Side-chain swaps in a minibinder against the antitoxin HigA

The binder covers a largely helical surface of HigA, an HTH-type transcriptional regulator and antitoxin from Halomonas, where hydrophobic patches lie among acidic side chains. It has 64 residues and makes contact through two helices: helix 1 faces the middle and C-terminal parts of the target sequence, and helix 2 the N-terminal half.

Target sequence: MNALASIEDVKSVFRTVPFLTHIRTEQEYQDALALVDELIEDVDSNVALIERLSDVIEEWENTDPDFVEFNAGVAALDSVDMLKFLMEQRGLGIADLPEIGSKSLVSKILNRRGRELTRRHIEALSRRFGVSPALFFGTGG

Starting binder: SEKERIIAELEQELEDAYVYGAFLLKLDGGPSAKGKPYRRRFLTWVKIQDILISYKIKKVKEAP

In silico complex, binder last:
Amino acid sequence: MNALASIEDVKSVFRTVPFLTHIRTEQEYQDALALVDELIEDVDSNVALIERLSDVIEEWENTDPDFVEFNAGVAALDSVDMLKFLMEQRGLGIADLPEIGSKSLVSKILNRRGRELTRRHIEALSRRFGVSPALFFGTGG
Amino acid sequence: SEKERIIAELEQELEDAYVYGAFLLKLDGGPSAKGKPYRRRFLTWVKIQDILISYKIKKVKEAP
Repeated sequence: MNALASIEDVKSVFRTVPFLTHIRTEQEYQDALALVDELIEDVDSNVALIERLSDVIEEWENTDPDFVEFNAGVAALDSVDMLKFLMEQRGLGIADLPEIGSKSLVSKILNRRGRELTRRHIEALSRRFGVSPALFFGTGG
Repeated sequence: SEKERIIAELEQELEDAYVYGAFLLKLDGGPSAKGKPYRRRFLTWVKIQDILISYKIKKVKEAP
């Protein structure tokens, strides 16, 4: 079977389920969410469709006016916010980060007082917390 | 091995997704948050990531 023989079937699917290319309305968004909920019952059969729907859903959520305030809050997060979160999750204080430096340095970094996390700091923190460095650089932005 | 390296990278990606979801959930969902739609959507996002990444791990393990 060649790609041209299948193309009319593909076109028919996009006519029937237009939000597979792009979500344009709140109703289509709700329909996409409902469809994902159905498709996850058989991942082996539906993985590509789940991936596509995840993409169009994220695109809608990133651009829809109802998410503007939340998206702005996400965009404002930085590496210090992530470090604070990880410290909180593990009950760590400023004395518990020798890979960054002294308590004074850690305090200045956390309070944004003229000192910033360096790439070397982030690499060390990434290893310590078991996360990718990407989480410190605002993966949402 | 190459297979083991790919699985480790996917497992790291999965851990990252859960950590990031929890991080964003705290932004949206402080103790009294009004963020029902946002909280549900992040739980859904993490669930989808888990499903997709877990599927990729399964396929790598099944490969010859």

All structures and effects on binding are computational judgments from a structure prediction model, not measurements. Each design is built on and compared with the current lead, initially the starting binder. Swaps are always in the binder, and target residues are identified as such.

1. I48F, in helix 2, is predicted to be neutral. I48 rests against target V36, and the larger ring also reaches target I50, S54 and I57. However, binder Y38, K47 and L52 each give up contact with the target, which may offset the added packing. The swap is not kept.

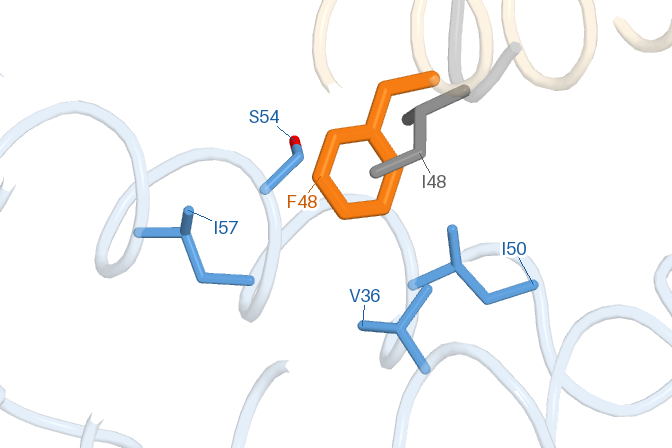
I48F beside target V36, I50, S54 and I57, with the old side chain in gray, the new one in orange and target residues in blue. Throughout, dashed lines are the polar contacts of just the one model drawn; the description keeps to bonds found in a majority of the models.

2. With K47H, in helix 2, predicted affinity is essentially unchanged. The lysine chain lies along target I40, which the shorter histidine only grazes. That contact appears to contribute little, and the current lead stands.

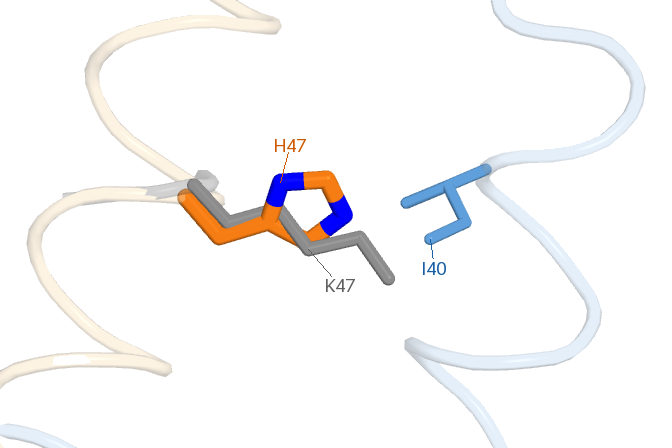
K47H and target I40.

3. V19T, in helix 1, brings no clear predicted gain or loss and is not adopted. Threonine has nearly the shape of valine, with a hydroxyl replacing a methyl group, and it keeps the contacts with target V131 and L135.

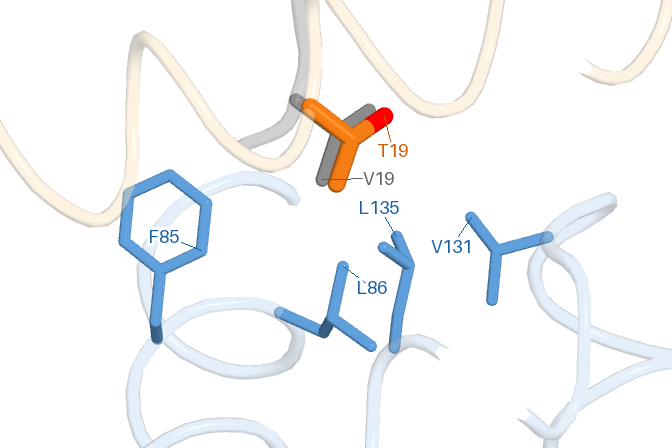
V19T among target F85, L86, V131 and L135.

4. V19F/I51D is predicted to destabilize the complex severely and is discarded. In the current lead, V19 in helix 1 meets target V131 and L135, while I51 in helix 2 meets target I40 and V43. The variant cannot be placed reliably, so its contacts are unknown. Crowding by the ring or a charge against a hydrophobic patch could each be responsible.

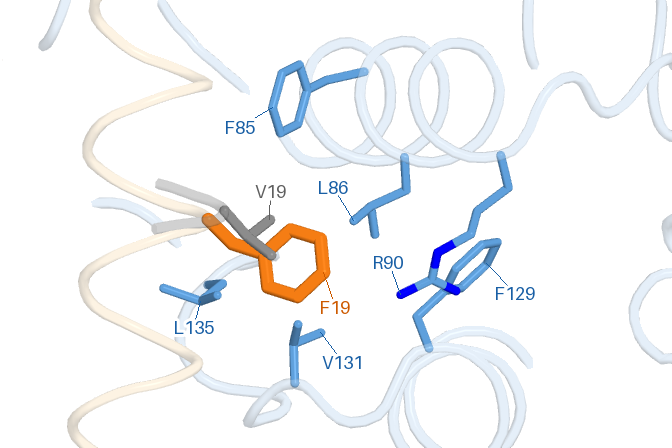
V19F with target F85, L86, R90, F129, V131 and L135.

5. With Y20N/F23Y, both in helix 1, the modelled interface deteriorates. Y20 brushes target V74, L135 and T139, and asparagine brushes only L135. Tyrosine at 23 keeps the contacts with target L77, M82 and F85 but loses D81, while binder L27 leaves target G73 and V74. The added hydroxyl may suit this mostly nonpolar site poorly, but neither swap is isolated, and both are dropped.

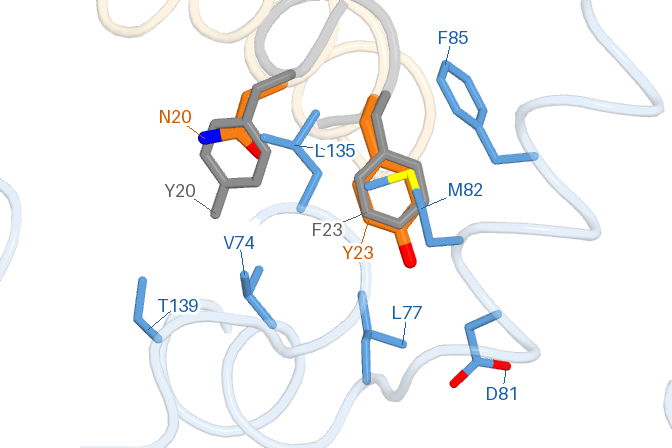
Y20N/F23Y near target V74, L77, D81, M82, F85, L135 and T139.

6. F23V/I48A gives a large predicted loss and is set aside. F23 in helix 1 normally nestles among target L77, D81, M82 and F85, and I48 in helix 2 covers target V36. Shortening both plausibly removes hydrophobic packing from the two helices at once, although the resulting model is too uncertain to show new contacts.

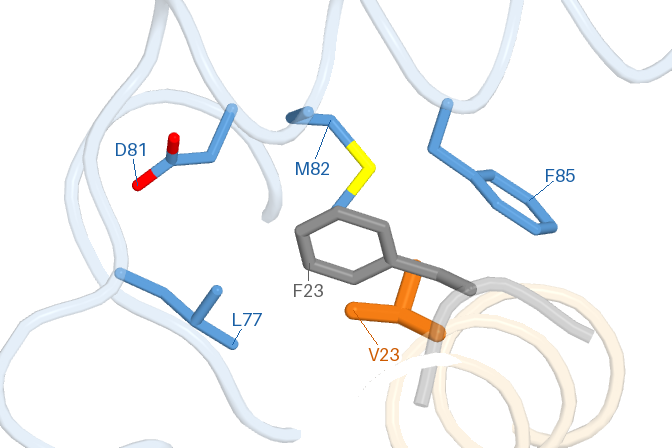
F23V facing target L77, D81, M82 and F85.

7. K56R/K58N, late in helix 2, leaves predicted affinity about level. K56 skims target E51 and K58 forms a salt bridge with target D44, whereas neither replacement holds a consistent contact. Binder L27 gains contact with target L77. The salt bridge seems dispensable, as exposed ion pairs often are. The current lead is unchanged.

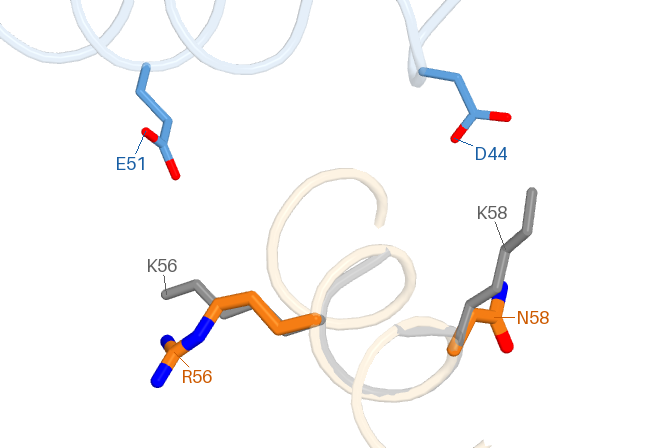
K56R/K58N with target D44 and E51.

8. D28F, in helix 1, is predicted to stabilize the complex greatly. Aspartate hardly reaches target F70, whereas phenylalanine lies against target F70, G73, V74 and L77. The likely reason for the gain is that a ring replaces a charge beside a nonpolar patch, where the glycine leaves room for close approach. Binder L24 and L27 cede their contacts around target V74, and L27 picks up target L77. In helix 2, K34 gains a salt bridge with target E69, and R40 a hydrogen bond to target Q30. This design becomes the current lead.

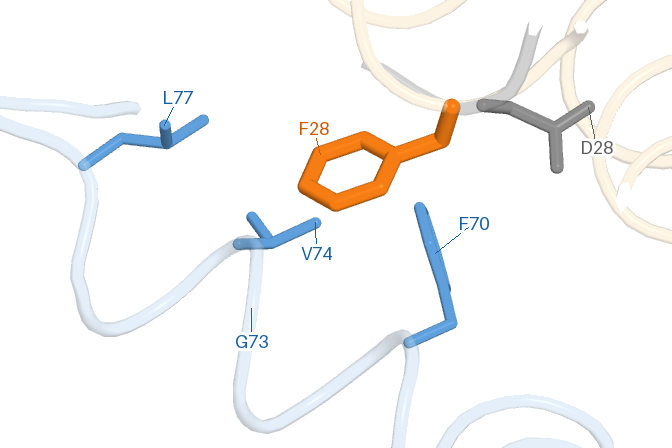
D28F with target F70, G73, V74 and L77.

9. Predicted affinity decreases with K26T, in helix 1. Lysine leans on target F85 and pairs with target E88, and threonine keeps only the F85 contact. Binder R40 also loses target Q30 and binder I48 loses target S54, although binder L24 regains target V74. The cause could be local or distributed, and K26 stays.

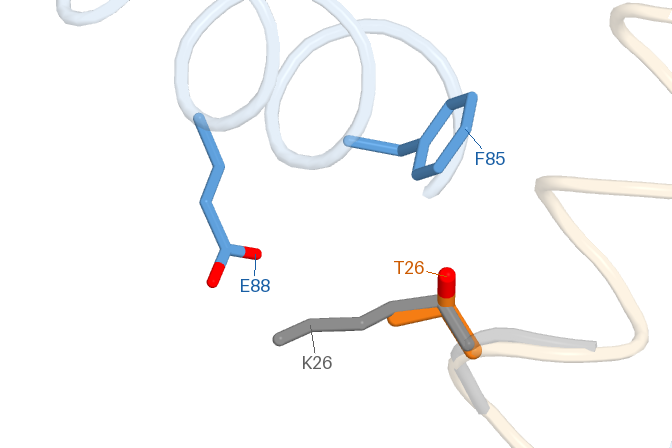
K26T beside target F85 and E88.

10. V19R/K58Y, with a swap in each helix, is predicted to be neutral. Arginine keeps target V131, loses target L135 and hydrogen-bonds to the backbone of target F129, but approaches the positive charge of target R90. Tyrosine at 58 makes no lasting contact, forfeiting the salt bridge with target D44, which instead hydrogen-bonds to binder Y55. These changes may cancel, and neither swap is kept.

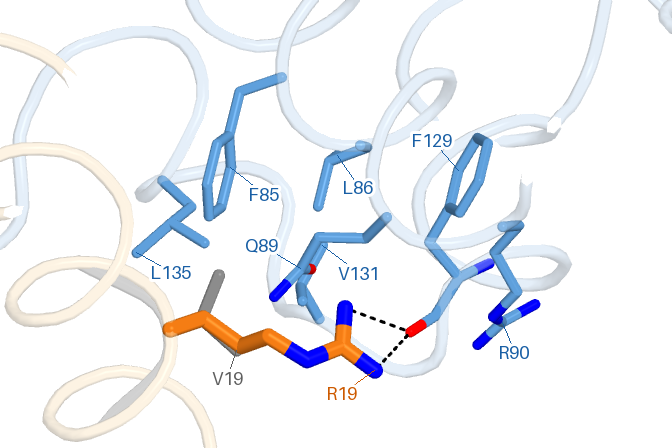
V19R among target F85, L86, Q89, R90, F129, V131 and L135.

11. K26A is predicted to be deleterious and is rejected. Like threonine, alanine still touches target F85 but cannot pair with target E88, and binder R40 again loses its hydrogen bond to target Q30. A new contact between binder P37 and target F67 does not make up the difference. Either the length or the charge of lysine could matter.

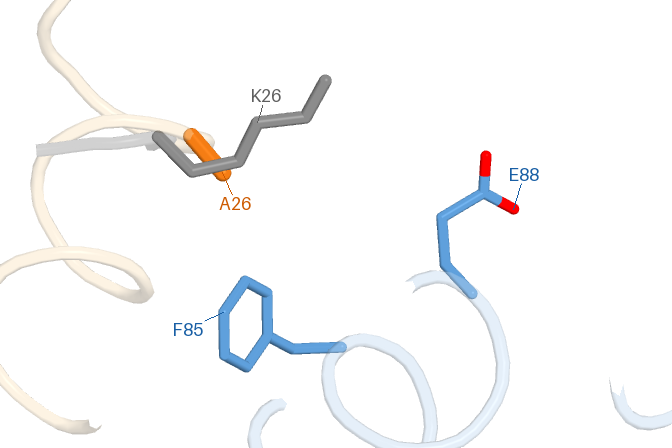
K26A beside target F85 and E88.

12. V19T, now made alongside F28, gives a predicted loss. Threonine retains the contacts with target V131 and L135, but binder K34 parts from target E69, and binder I48 from target S54. The local contacts do not explain why the outcome differs from design 3, and tolerance of the hydroxyl may depend on the rest of the interface. V19 is retained.

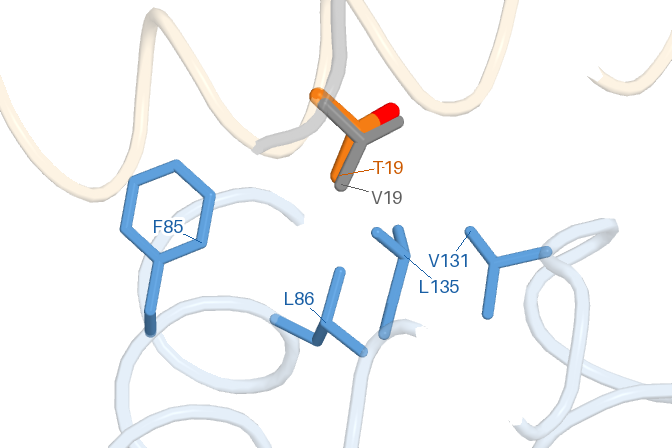
V19T with target F85, L86, V131 and L135.

13. I51M, in helix 2, has little effect on predicted affinity. Methionine covers target I40 and V43 as isoleucine does, and binder T44 gains contact with target L33. The patch appears to accept either hydrophobic shape, and the current lead keeps I51.

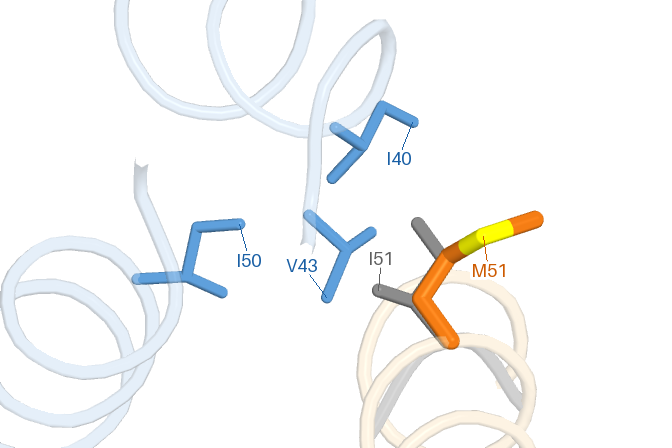
I51M near target I40, V43 and I50.

14. With Y55F, in helix 2, the modelled interface neither improves nor deteriorates appreciably. Both rings sit against target V43, D44 and V47, suggesting that the hydroxyl adds little. The swap is not carried forward.

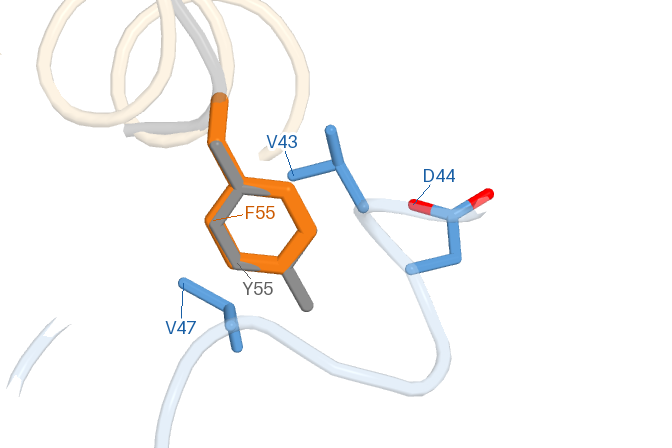
Y55F against target V43, D44 and V47.

15. Predicted affinity increases with P37R/F42I, both in helix 2. Proline only grazes target F67, whereas arginine lies along that ring and forms salt bridges with target E26, D64 and D66. Isoleucine preserves the contact of F42 with target F70, and binder T44 gains target L33. A positive charge in an acidic cluster is a plausible explanation, but the swaps are not tested separately. Both enter the current lead.

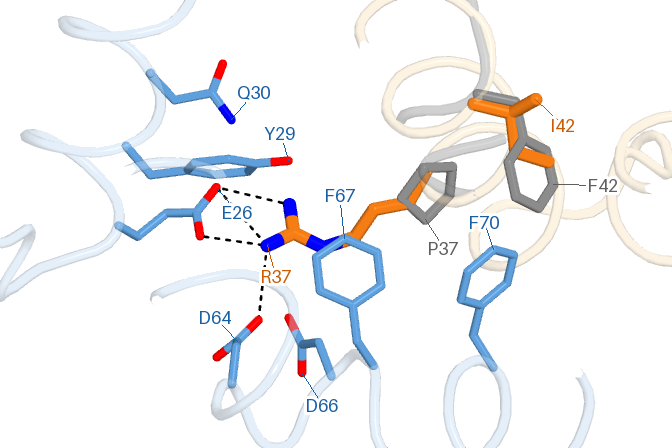
P37R/F42I with target E26, Y29, Q30, D64, D66, F67 and F70.

16. K47H, repeated on this background, is predicted to be neutral. Here lysine forms a salt bridge with target D37 as well as resting on target I40. Histidine loses the bridge and scarcely meets I40, so neither interaction seems essential. K47 stays.

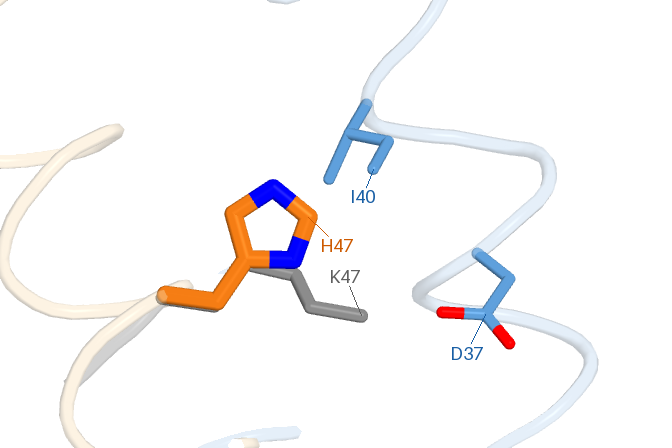
K47H beside target D37 and I40.

17. K34Y, early in helix 2, leaves predicted affinity much the same and is not adopted. The salt bridge with target E69 gives way to a glancing contact with target D66, suggesting that this ion pair also contributes little.

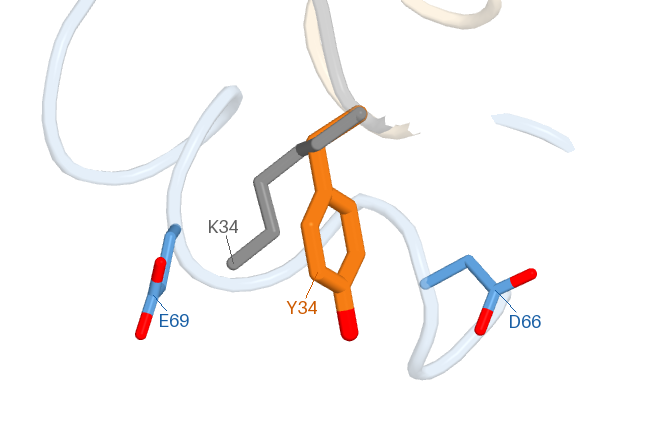
K34Y near target D66 and E69.

18. Y38V, in helix 2, yields no evident predicted gain or loss. Although much smaller than tyrosine, valine still contacts target F67 and F70, so an aromatic ring appears unnecessary here. The current lead stands.

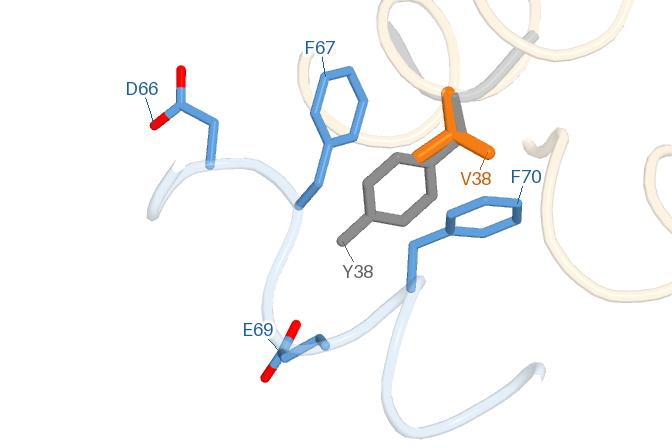
Y38V with target D66, F67, E69 and F70.

19. E13R/K26E, in helix 1, is predicted to be neutral and is not kept. Neither residue at 13 engages the target consistently. Glutamate at 26 keeps target F85 but places a negative charge near target E88, so a lost salt bridge alone is unlikely to explain designs 9 and 11. A longer side chain against F85 may matter more, although compensation by E13R cannot be excluded.

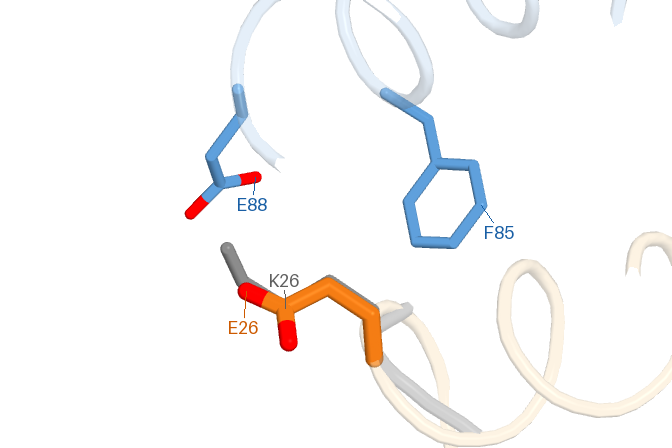
K26E beside target F85 and E88.

The best design overall is design 15, which carries D28F/P37R/F42I. Its interface is confidently modelled and represents a large predicted gain over the starting binder.

Final binder: SEKERIIAELEQELEDAYVYGAFLLKLFGGPSAKGKRYRRRILTWVKIQDILISYKIKKVKEAP

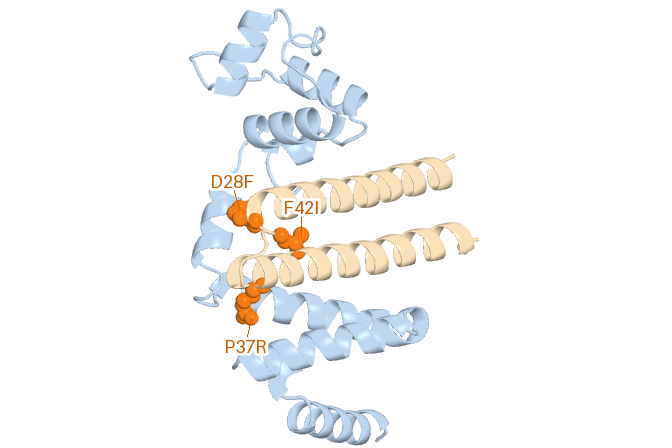
The whole final complex, with the target in pale blue, the binder in pale orange and the side chains that differ from the start as orange spheres.

On helix 1, the predictions favor hydrophobic coverage. The clearest preference is for phenylalanine over aspartate at 28, against target F70, G73 and V74. They also support keeping F23 among target L77, M82 and F85, although that evidence comes from paired swaps. Valine is the safest choice at 19, beside target V131 and L135, and position 26 appears to want a long side chain over target F85, not necessarily a positive one. Binder Q12 and D16 hydrogen-bond to target G130 and S132, respectively, but their importance is untested.

On helix 2, the predictions favor arginine at 37, facing target E26, D64 and D66, together with isoleucine at 42 on target F70. Positions 38, 48, 51 and 55 supply nonpolar packing and each accepts more than one shape, while the salt bridges from 34, 47 and 58 seem optional. The changes to avoid are short side chains at 26, threonine at 19 once F28 is present, and the combinations V19F/I51D, Y20N/F23Y and F23V/I48A, which alter the size or polarity of side chains facing the target's hydrophobic patches.